# Design review: a nanobody against a TusA family sulfurtransferase

The surface covered by this nanobody consisted of two helical stretches and an adjoining loop on a TusA family sulfurtransferase from Natrialbaceae. It combined nonpolar side chains with a lysine and several acidic residues. All structures and binding changes described here were predicted by a computational model, and none was observed in an experiment.

Target sequence: MTDARNPDVTIDSRDASCPGPLIDLIGKVKGLDAGTVVELQPTERNSTTDVPEWLEEAGYDLVDIEERNEYWSIYLEVN

Starting nanobody sequence: DVQLQASGGGSVQAGGSLRLSCVASQNIEDFDAMGWYRQVPGSQRERVALIIGSRLHYAGSVEGRFTISRDNAKNSIYLQMNNLKPEDSAVYYCRAIGDGDYWGQGTQVTVSS

Predicted starting complex, target first:
Amino acid sequence: MTDARNPDVTIDSRDASCPGPLIDLIGKVKGLDAGTVVELQPTERNSTTDVPEWLEEAGYDLVDIEERNEYWSIYLEVN
Amino acid sequence: DVQLQASGGGSVQAGGSLRLSCVASQNIEDFDAMGWYRQVPGSQRERVALIIGSRLHYAGSVEGRFTISRDNAKNSIYLQMNNLKPEDSAVYYCRAIGDGDYWGQGTQVTVSS
């Protein structure tokens, strides 16, 4: 299995169109402790660009992006 | 404690324009996202337009007709609504997301044919 991280929190945004996955992330990340690893699961490729760009602007750490069969796993760490 | 005050609603004929304003009680640079939602009675609020970081997002039904903007000096966001249609009639709410998730009171937009 290629999953390099064991996330503490998984946000299933597979039913959301952009920017829904990013909104879901923003709403959750503020309540999480530093060091928490979050997996966000969007279905649209645009999220693999939009989410990392927001993470950089907001100061969160992008850990990894994994392409799955029908969705993407974007891993980030709360700092 | 964040307060958002929306204004600028009103009645117009189809094809007309309105500009909504939302003023925040704090520096809007502190929010991760701000924008506009709308709701007709009996339906869920729907996203209309959002500013997330440095990017703008629009619902397909309003793209090309509505423009969201931000004025940090006035702690305000705006929604310029052009070529209004009867289906745009709704209560429009502004939303801000930062340390919490905040909603303003609505402002009614009514578009008659």
């Amino acid at each position: 299995m290629t999953d390099a991280r064991n996330p503490d929190v998984t946000i299933d945004s597979r039913d959301a169109s952009c920017p829904g996955p990013l909104i879901d992330l923003i709403g959750k990340v503020k309540g999480l402790d530093a060091g928490t690893v979050v997996e966000l699961q969007p279905t649209e490729r645009n999220s693999t660009t939009d989410v990392p760009e927001w993470l950089e602007e907001a100061g969160y750490d992008l850990v990894d992006i994994e392409e799955r069969n029908e969705y993407w796993s974007i891993y980030l760490e709360v700092n | 404690d964040v307060q958002l005050q929306a204004s600028g609603g009103g009645s117009v004929q189809a094809g007309g324009s309105l500009r909504l304003s939302c003023v925040a009680s704090q520096n809007i640079e502190d929010f991760d996202a701000m924008g506009w939602y709308r709701q007709v009675p009996g339906s869920q609020r729907e996203r209309v337009a959002l500013i997330i970081g440095s990017r703008l997002h629009y619902a397909g039904s309003v793209e090309g007709r509505f423009t969201i903007s931000r004025d940090n000096a006035k702690n305000s966001i705006y929604l310029q609504m052009n070529n209004l249609k009867p289906e745009d009639s709704a209560v429009y709410y502004c939303r801000a997301i930062g340390d919490g998730d905040y909603w303003g009171q609505g402002t009614q937009v009514t578009v008659s044919s």

Numbering runs sequentially along each chain and follows no antibody scheme. At the start, the binder's CDR2 placed Leu50, Ile52 and His57 over target Pro19, Leu22 and Ile23, while its Ser54 and Arg55 reached target Glu57 and Glu53. Binder Asp32 in CDR1 and Ile97 in CDR3 met target Ile26, and framework Arg47 lay against target Ile23.

## Mutant 1: H57Y

Binder His57, in CDR2, rested against Pro19 in the target's loop. The mutation evaluated was H57Y, and the result was predicted to bind more tightly than the starting design.

Tyr57 kept the proline contact, reached target Cys18 and Asp50, and hydrogen-bonded to the aspartate. The larger ring and its hydroxyl probably suited the span between loop and helix. H57Y was carried forward.

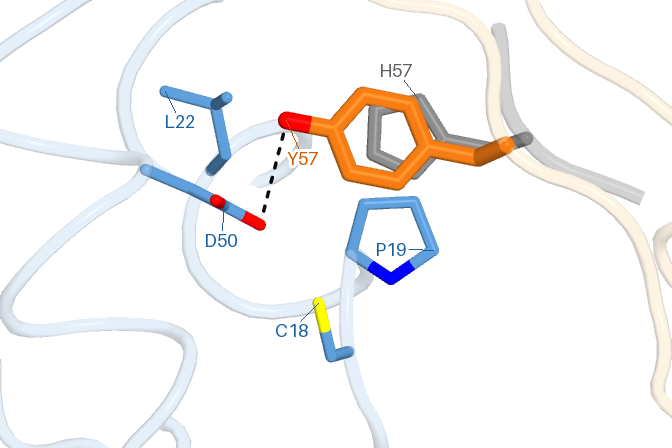
H57Y is shown with the old side chain in gray, the new one in orange, and target Cys18, Pro19, Leu22 and Asp50 in blue. The close-ups each come from a single predicted structure, whose polar contacts are dashed; the text goes by what most predictions agree on, which may be fewer bonds.

## Mutant 2: Y57I

The binder was modified through Y57I, replacing the tyrosine that touched target Cys18, Pro19 and Asp50. Predicted affinity fell far below that of the best design so far.

Ile57 retained only Pro19, and binder Ile52 lost its own contact with that proline. A short, branched hydrocarbon cannot supply the hydrogen bond to target Asp50, which, together with the reduced packing, likely explained the drop.

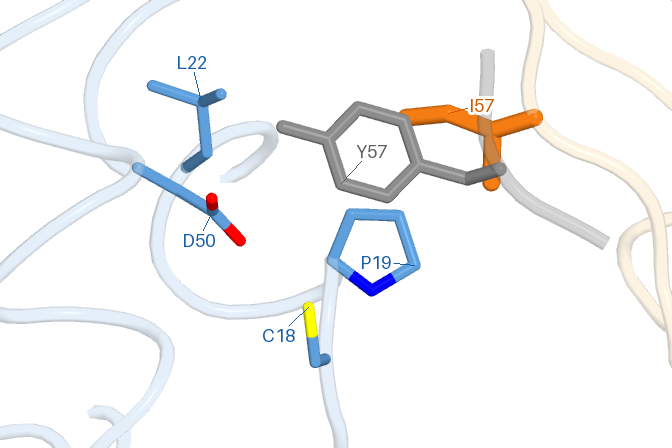
Y57I is shown beside target Cys18, Pro19, Leu22 and Asp50.

## Mutant 3: G53W

Binder Gly53, in CDR2, only grazed target Glu57. The binder with G53W was predicted to underperform the best design so far.

Trp53 lay against target Trp54, Glu57 and Ala58, so the added contact did not account for the result. The indole may have crowded the helix, or the loop may have needed the backbone freedom of glycine.

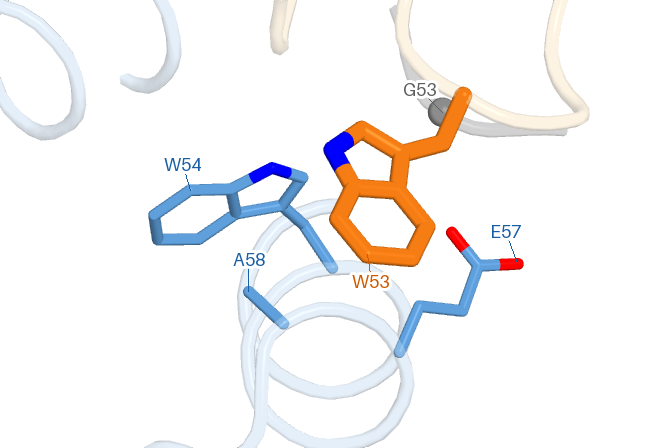
G53W is shown with target Trp54, Glu57 and Ala58.

## Mutant 4: G53Y

G53Y put a phenol ring on the same binder glycine near target Glu57. This mutant was expected to bind more weakly than the best design so far.

Tyr53 contacted target Trp54 and Glu57. Although smaller than tryptophan, it plausibly imposed a similar cost in space or loop shape, and glycine was retained.

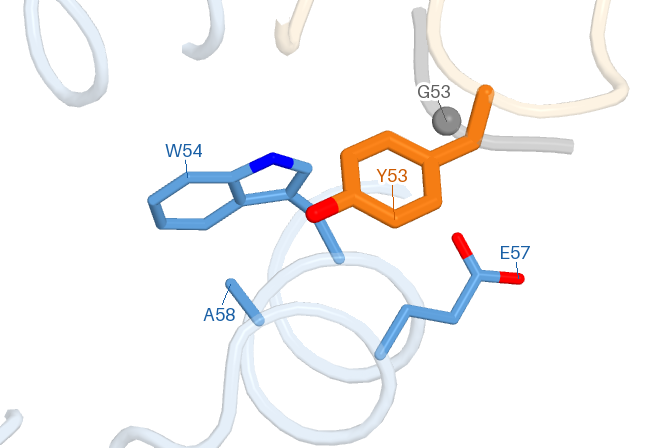
G53Y is shown next to target Trp54, Glu57 and Ala58.

## Mutant 5: D32T and G98P

Binder Asp32 sat against target Ile26 and Trp54 and formed a salt bridge with target Lys30, which binder Gly98 in CDR3 only brushed. With D32T and G98P together, the modelled interface bound far worse than that of the best design so far.

Thr32 preserved the packing but lost the salt bridge, while Pro98 remained marginal. The missing charge was a likely cause, though proline could also have strained CDR3, and the two effects were not separated.

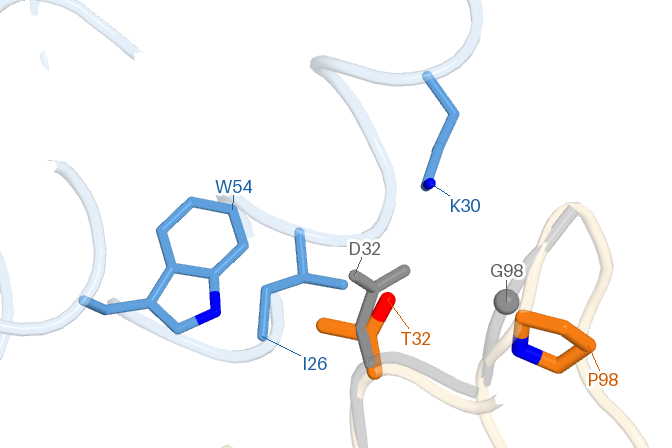
D32T and G98P are shown with target Ile26, Lys30 and Trp54.

## Mutant 6: Y57G

Y57G removed the binder side chain that spanned target Cys18, Pro19 and Asp50. According to the model, it likely diminished binding by a large margin.

Gly57 scarcely reached the target loop. Binder Arg47 lost a hydrogen bond to the backbone of target Ser17, and binder Ser54 lost one to target Glu57. New contacts joined binder Arg47, Leu50 and Ile52 to target Asp24, Pro19 and Ile23, respectively, the first a salt bridge. The binder apparently resettled without making up for the tyrosine.

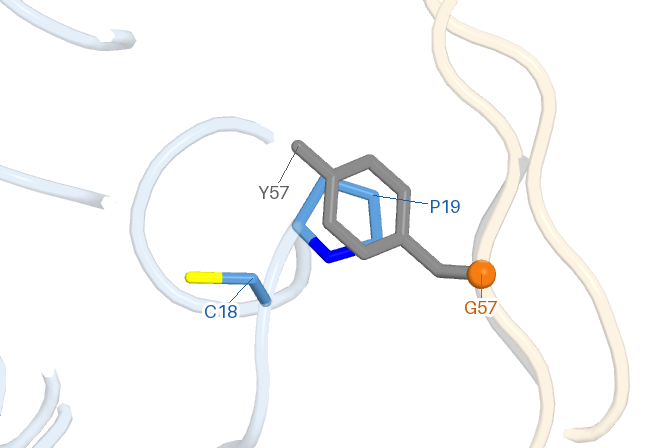
Y57G is shown near target Cys18 and Pro19, with the old binder laid onto the new pose.

## Mutant 7: R55Q

In the best design so far, binder Arg55 in CDR2 lay along target Asp50 and Glu53 and formed salt bridges with both. R55Q was evaluated, and predicted binding was about as tight as before.

Gln55 made only a glancing contact with target Glu53. The lost salt bridges may have been worth little, as often happens when water competes for surface charges. Arginine stayed in the design.

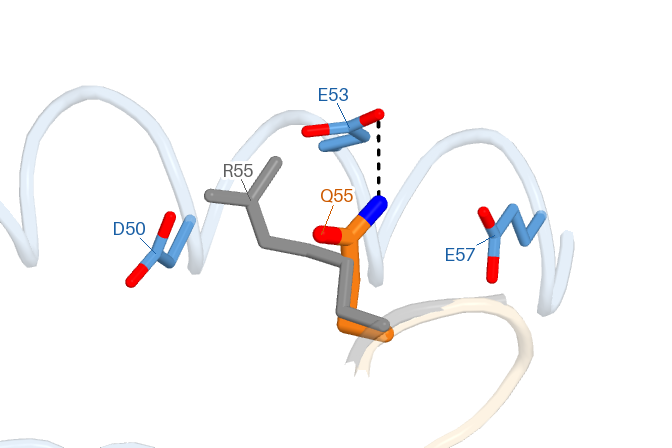
R55Q is shown with target Asp50, Glu53 and Glu57.

## Mutant 8: D32F

Through D32F, an aromatic ring replaced the binder aspartate that touched target Ile26 and Trp54 and paired with Lys30. Computed affinity fell relative to the best design so far.

Phe32 met the same nonpolar residues but could not pair with the lysine. Greater hydrophobicity apparently did not repay the loss of charge.

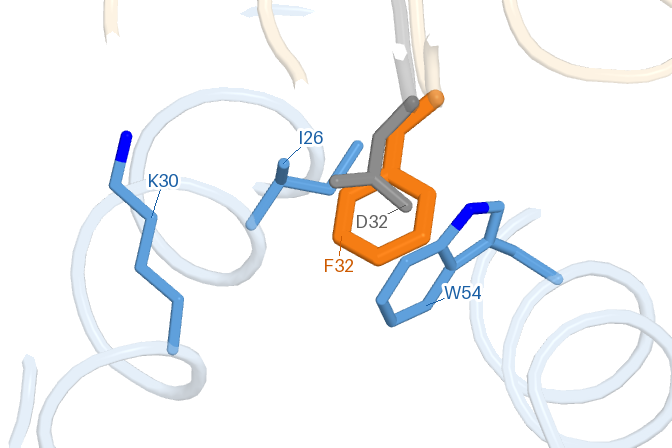
D32F is shown among target Ile26, Lys30 and Trp54.

## Mutant 9: D32Y

D32Y again replaced binder Asp32, the charged partner of target Lys30. The mutant underperformed the best design so far in the prediction.

Tyr32 touched target Ile26, Lys30 and Trp54 without a salt bridge, and binder Arg47 lost its hydrogen bond to the backbone of target Ser17. Touching the lysine seemed a poor substitute for complementing its charge, and Asp32 was kept.

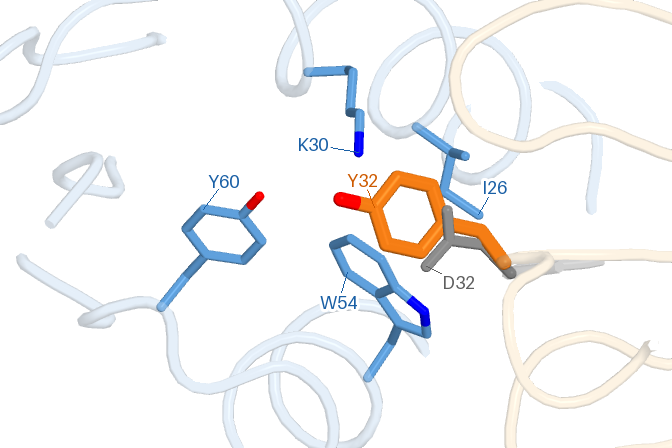
D32Y is shown with target Ile26, Lys30, Trp54 and Tyr60.

## Mutant 10: G53M

G53M gave binder Gly53, at the fringe of target Glu57, a flexible, unbranched side chain. The expectation from the model was weaker binding than for the best design so far.

Met53 settled against target Trp54 and Glu57, while neighbouring binder Ser54 lost a hydrogen bond to that glutamate. This suggested that the difficulty at position 53 extended beyond rigid aromatic rings.

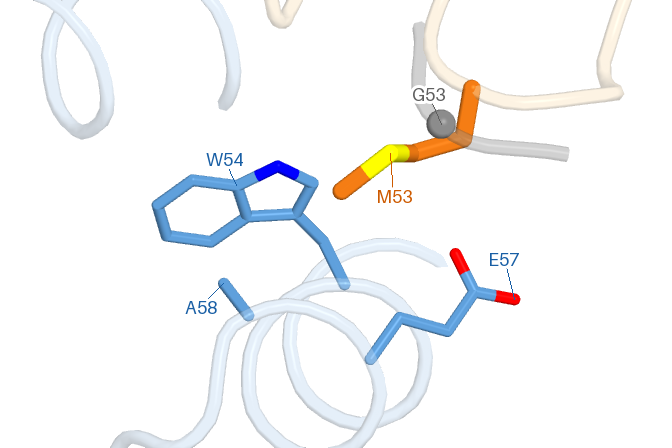
G53M is shown beside target Trp54, Glu57 and Ala58.

## Mutant 11: L50Y and R95K

Binder Leu50 rested on target Ile23, which binder Arg95 in CDR3 only skimmed. For the mutant carrying L50Y and R95K, the interface was predicted to bind worse than in the best design so far.

Tyr50 found no partner beyond Ile23, Lys95 had no stable target contact, and the hydrogen bond from binder Arg47 to the backbone of target Ser17 disappeared. The larger ring may have disturbed the fit, but neither mutation was tested alone.

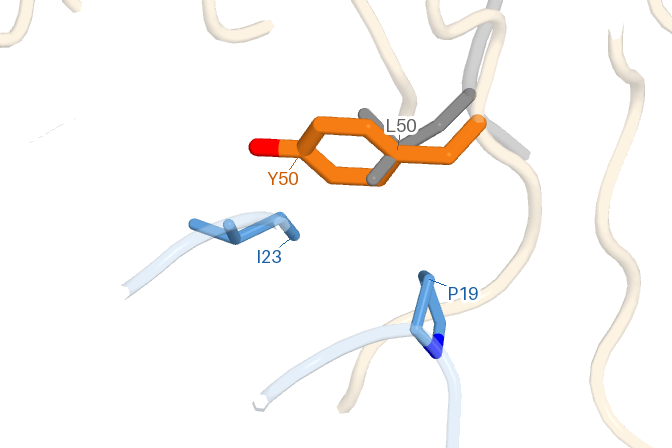
L50Y is shown with target Pro19 and Ile23.

## Mutant 12: G53Q

G53Q introduced a polar amide where binder Gly53 had lightly touched target Glu57. The model indicated that it likely weakened binding.

Gln53 contacted target Trp54 and Glu57, as the other replacements had. Since aromatic, aliphatic and polar side chains all fared worse, limited room or a backbone preference for glycine was the simplest inference.

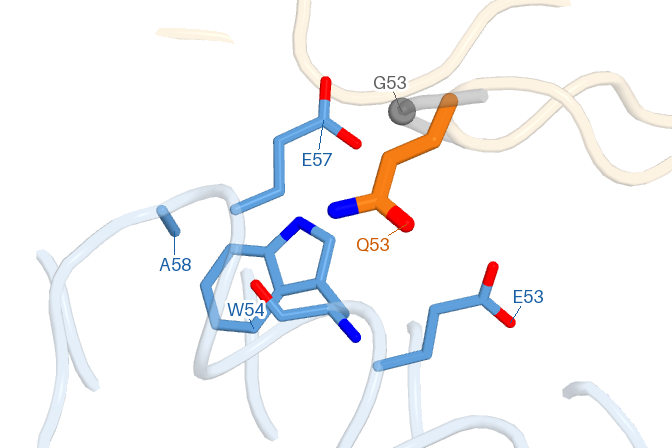
G53Q is shown with target Glu53, Trp54, Glu57 and Ala58.

## Mutant 13: G98N

The mutation evaluated was G98N, at the binder glycine that brushed target Lys30. The resulting binder was predicted to be about as tight as the best design so far.

Asn98 was similarly peripheral to the lysine, which probably explained the tolerance. The mutation was not carried forward.

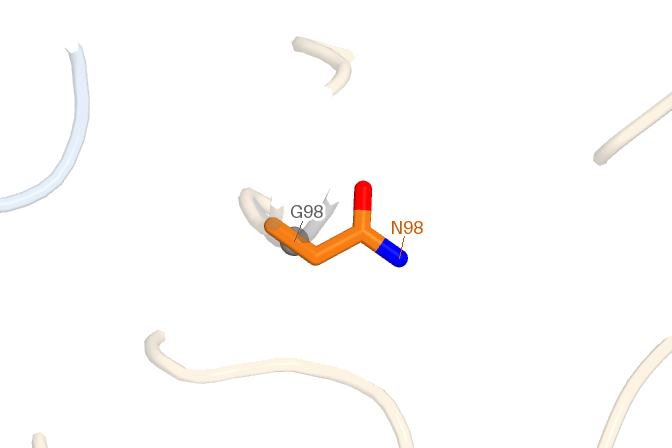
G98N is shown with no target residue close enough to be drawn.

## Mutant 14: I97L

In the best design so far, binder Ile97 made only faint contact with target Ile23 and Ile26. When CDR3 was modified through I97L, predicted affinity rose.

Leu97 nestled against target Ile26 and Gly27. Leucine branches farther from the backbone than isoleucine, which may have let it fit the shallow spot that glycine leaves on a helix. I97L was carried forward alongside H57Y.

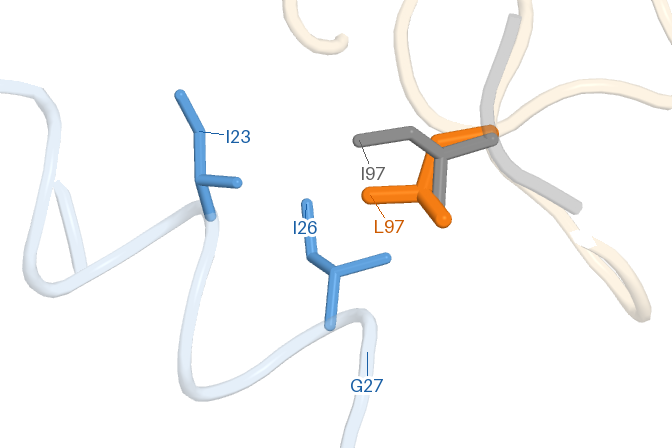
I97L is shown against target Ile23, Ile26 and Gly27.

## Mutant 15: R55K

Binder Arg55 had both packing contacts and salt bridges with target Asp50 and Glu53. The binder with R55K roughly matched the best design so far in predicted affinity.

Lys55 kept the salt bridges without the packing, and binder Arg47 lost contact with target Pro19. Taken with R55Q, this suggested that little depended on the exact side chain here. Arg55 was retained.

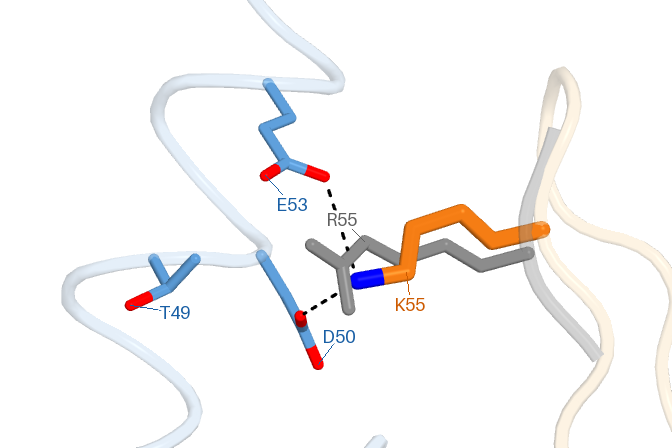
R55K is shown with target Thr49, Asp50 and Glu53.

## Mutant 16: S54Q and Y57N

Binder Ser54 hydrogen-bonded to target Glu53 and Glu57, the latter also through its backbone, while binder Tyr57 engaged target Cys18, Pro19 and Asp50. The mutant with S54Q and Y57N was expected to bind far more weakly than the best design so far.

Gln54 merely grazed target Glu57, and Asn57 held only Pro19, although binder Ile52 gained contact with target Ile23. Losing hydrogen bonds at both positions was the likely cause. Earlier mutants made the tyrosine's removal a strong suspect, leaving the cost of S54Q unknown.

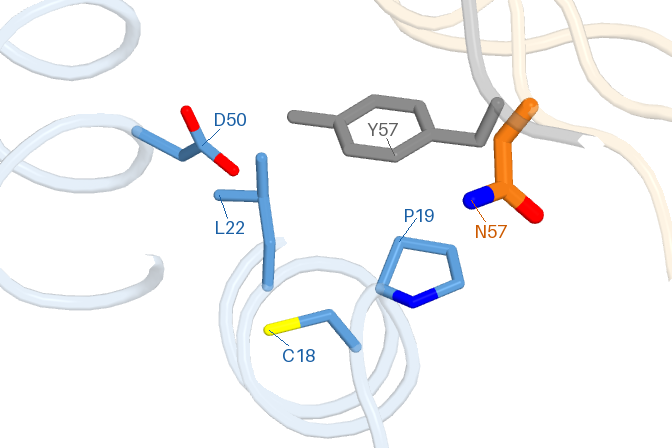
Y57N is shown with target Cys18, Pro19, Leu22 and Asp50.

## Mutant 17: A33L and D99E

Binder Ala33 in CDR1 had no lasting target contact, and binder Asp99 in CDR3 just reached target Lys30. From what the model said, A33L and D99E together likely enhanced binding over the best design so far.

Leu33 reached target Ile23, while Glu99 stayed marginal. Binder Arg47 gained a hydrogen bond to target Ser17 but left Pro19, and binder Tyr57 left target Cys18. The new nonpolar contact was a plausible source of the gain, though neither mutation was isolated. Both were kept.

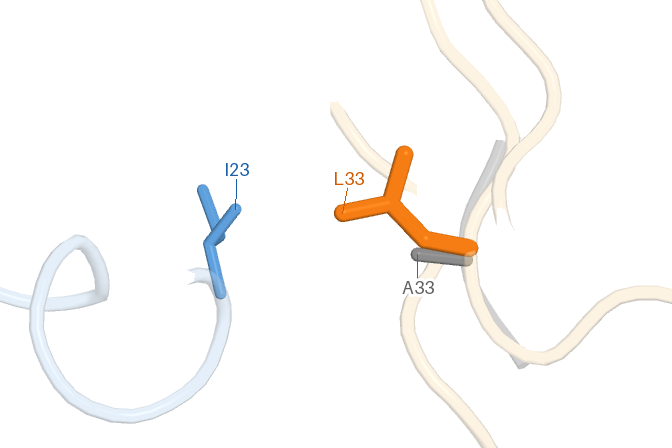
A33L is shown beside target Ile23.

## The final design

The best design overall was mutant 17, which carried A33L, H57Y, I97L and D99E. It was predicted to bind far better than the start, and its interface was modelled with confidence.

Final sequence: DVQLQASGGGSVQAGGSLRLSCVASQNIEDFDLMGWYRQVPGSQRERVALIIGSRLYYAGSVEGRFTISRDNAKNSIYLQMNNLKPEDSAVYYCRALGEGDYWGQGTQVTVSS

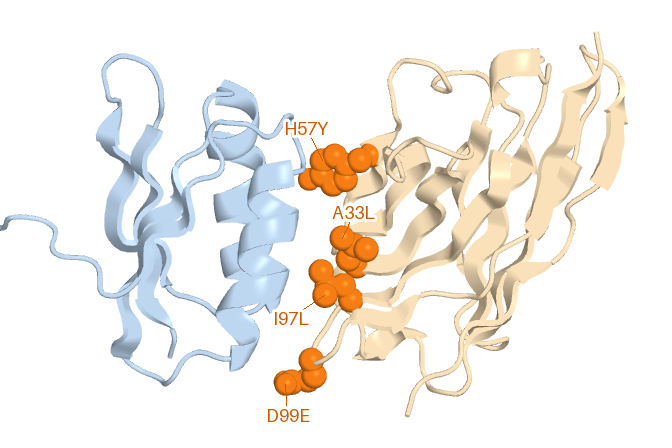
The whole final complex is shown with the target in pale blue, the binder in pale orange and the side chains that differ from the start as orange spheres.

## What this target wants from a binder

The predictions favored tyrosine at binder position 57, covering target Pro19 and hydrogen-bonding to Asp50, and aspartate at binder position 32, pairing with target Lys30. Along the target's nonpolar stretch from Leu22 to Gly27, they favored leucine at binder position 97, and leucine at 33 when accompanied by Glu99.

Binder Arg47, Leu50 and Ile52 completed the cover over the target's loop and adjoining helix, and binder Ser54 hydrogen-bonded to target Glu57, although none of them was mutated alone. Binder position 55 tolerated glutamine or lysine, and position 98 tolerated asparagine.

The predictions argued against removing binder Tyr57, making position 32 neutral, or replacing Gly53 with a medium or large side chain; small replacements there went untested. They also disfavored the pairs containing G98P, S54Q, or L50Y with R95K, without settling each mutation's share. Overall, they favored close aliphatic packing on the target's nonpolar helix, with the tyrosine and aspartate anchors left intact.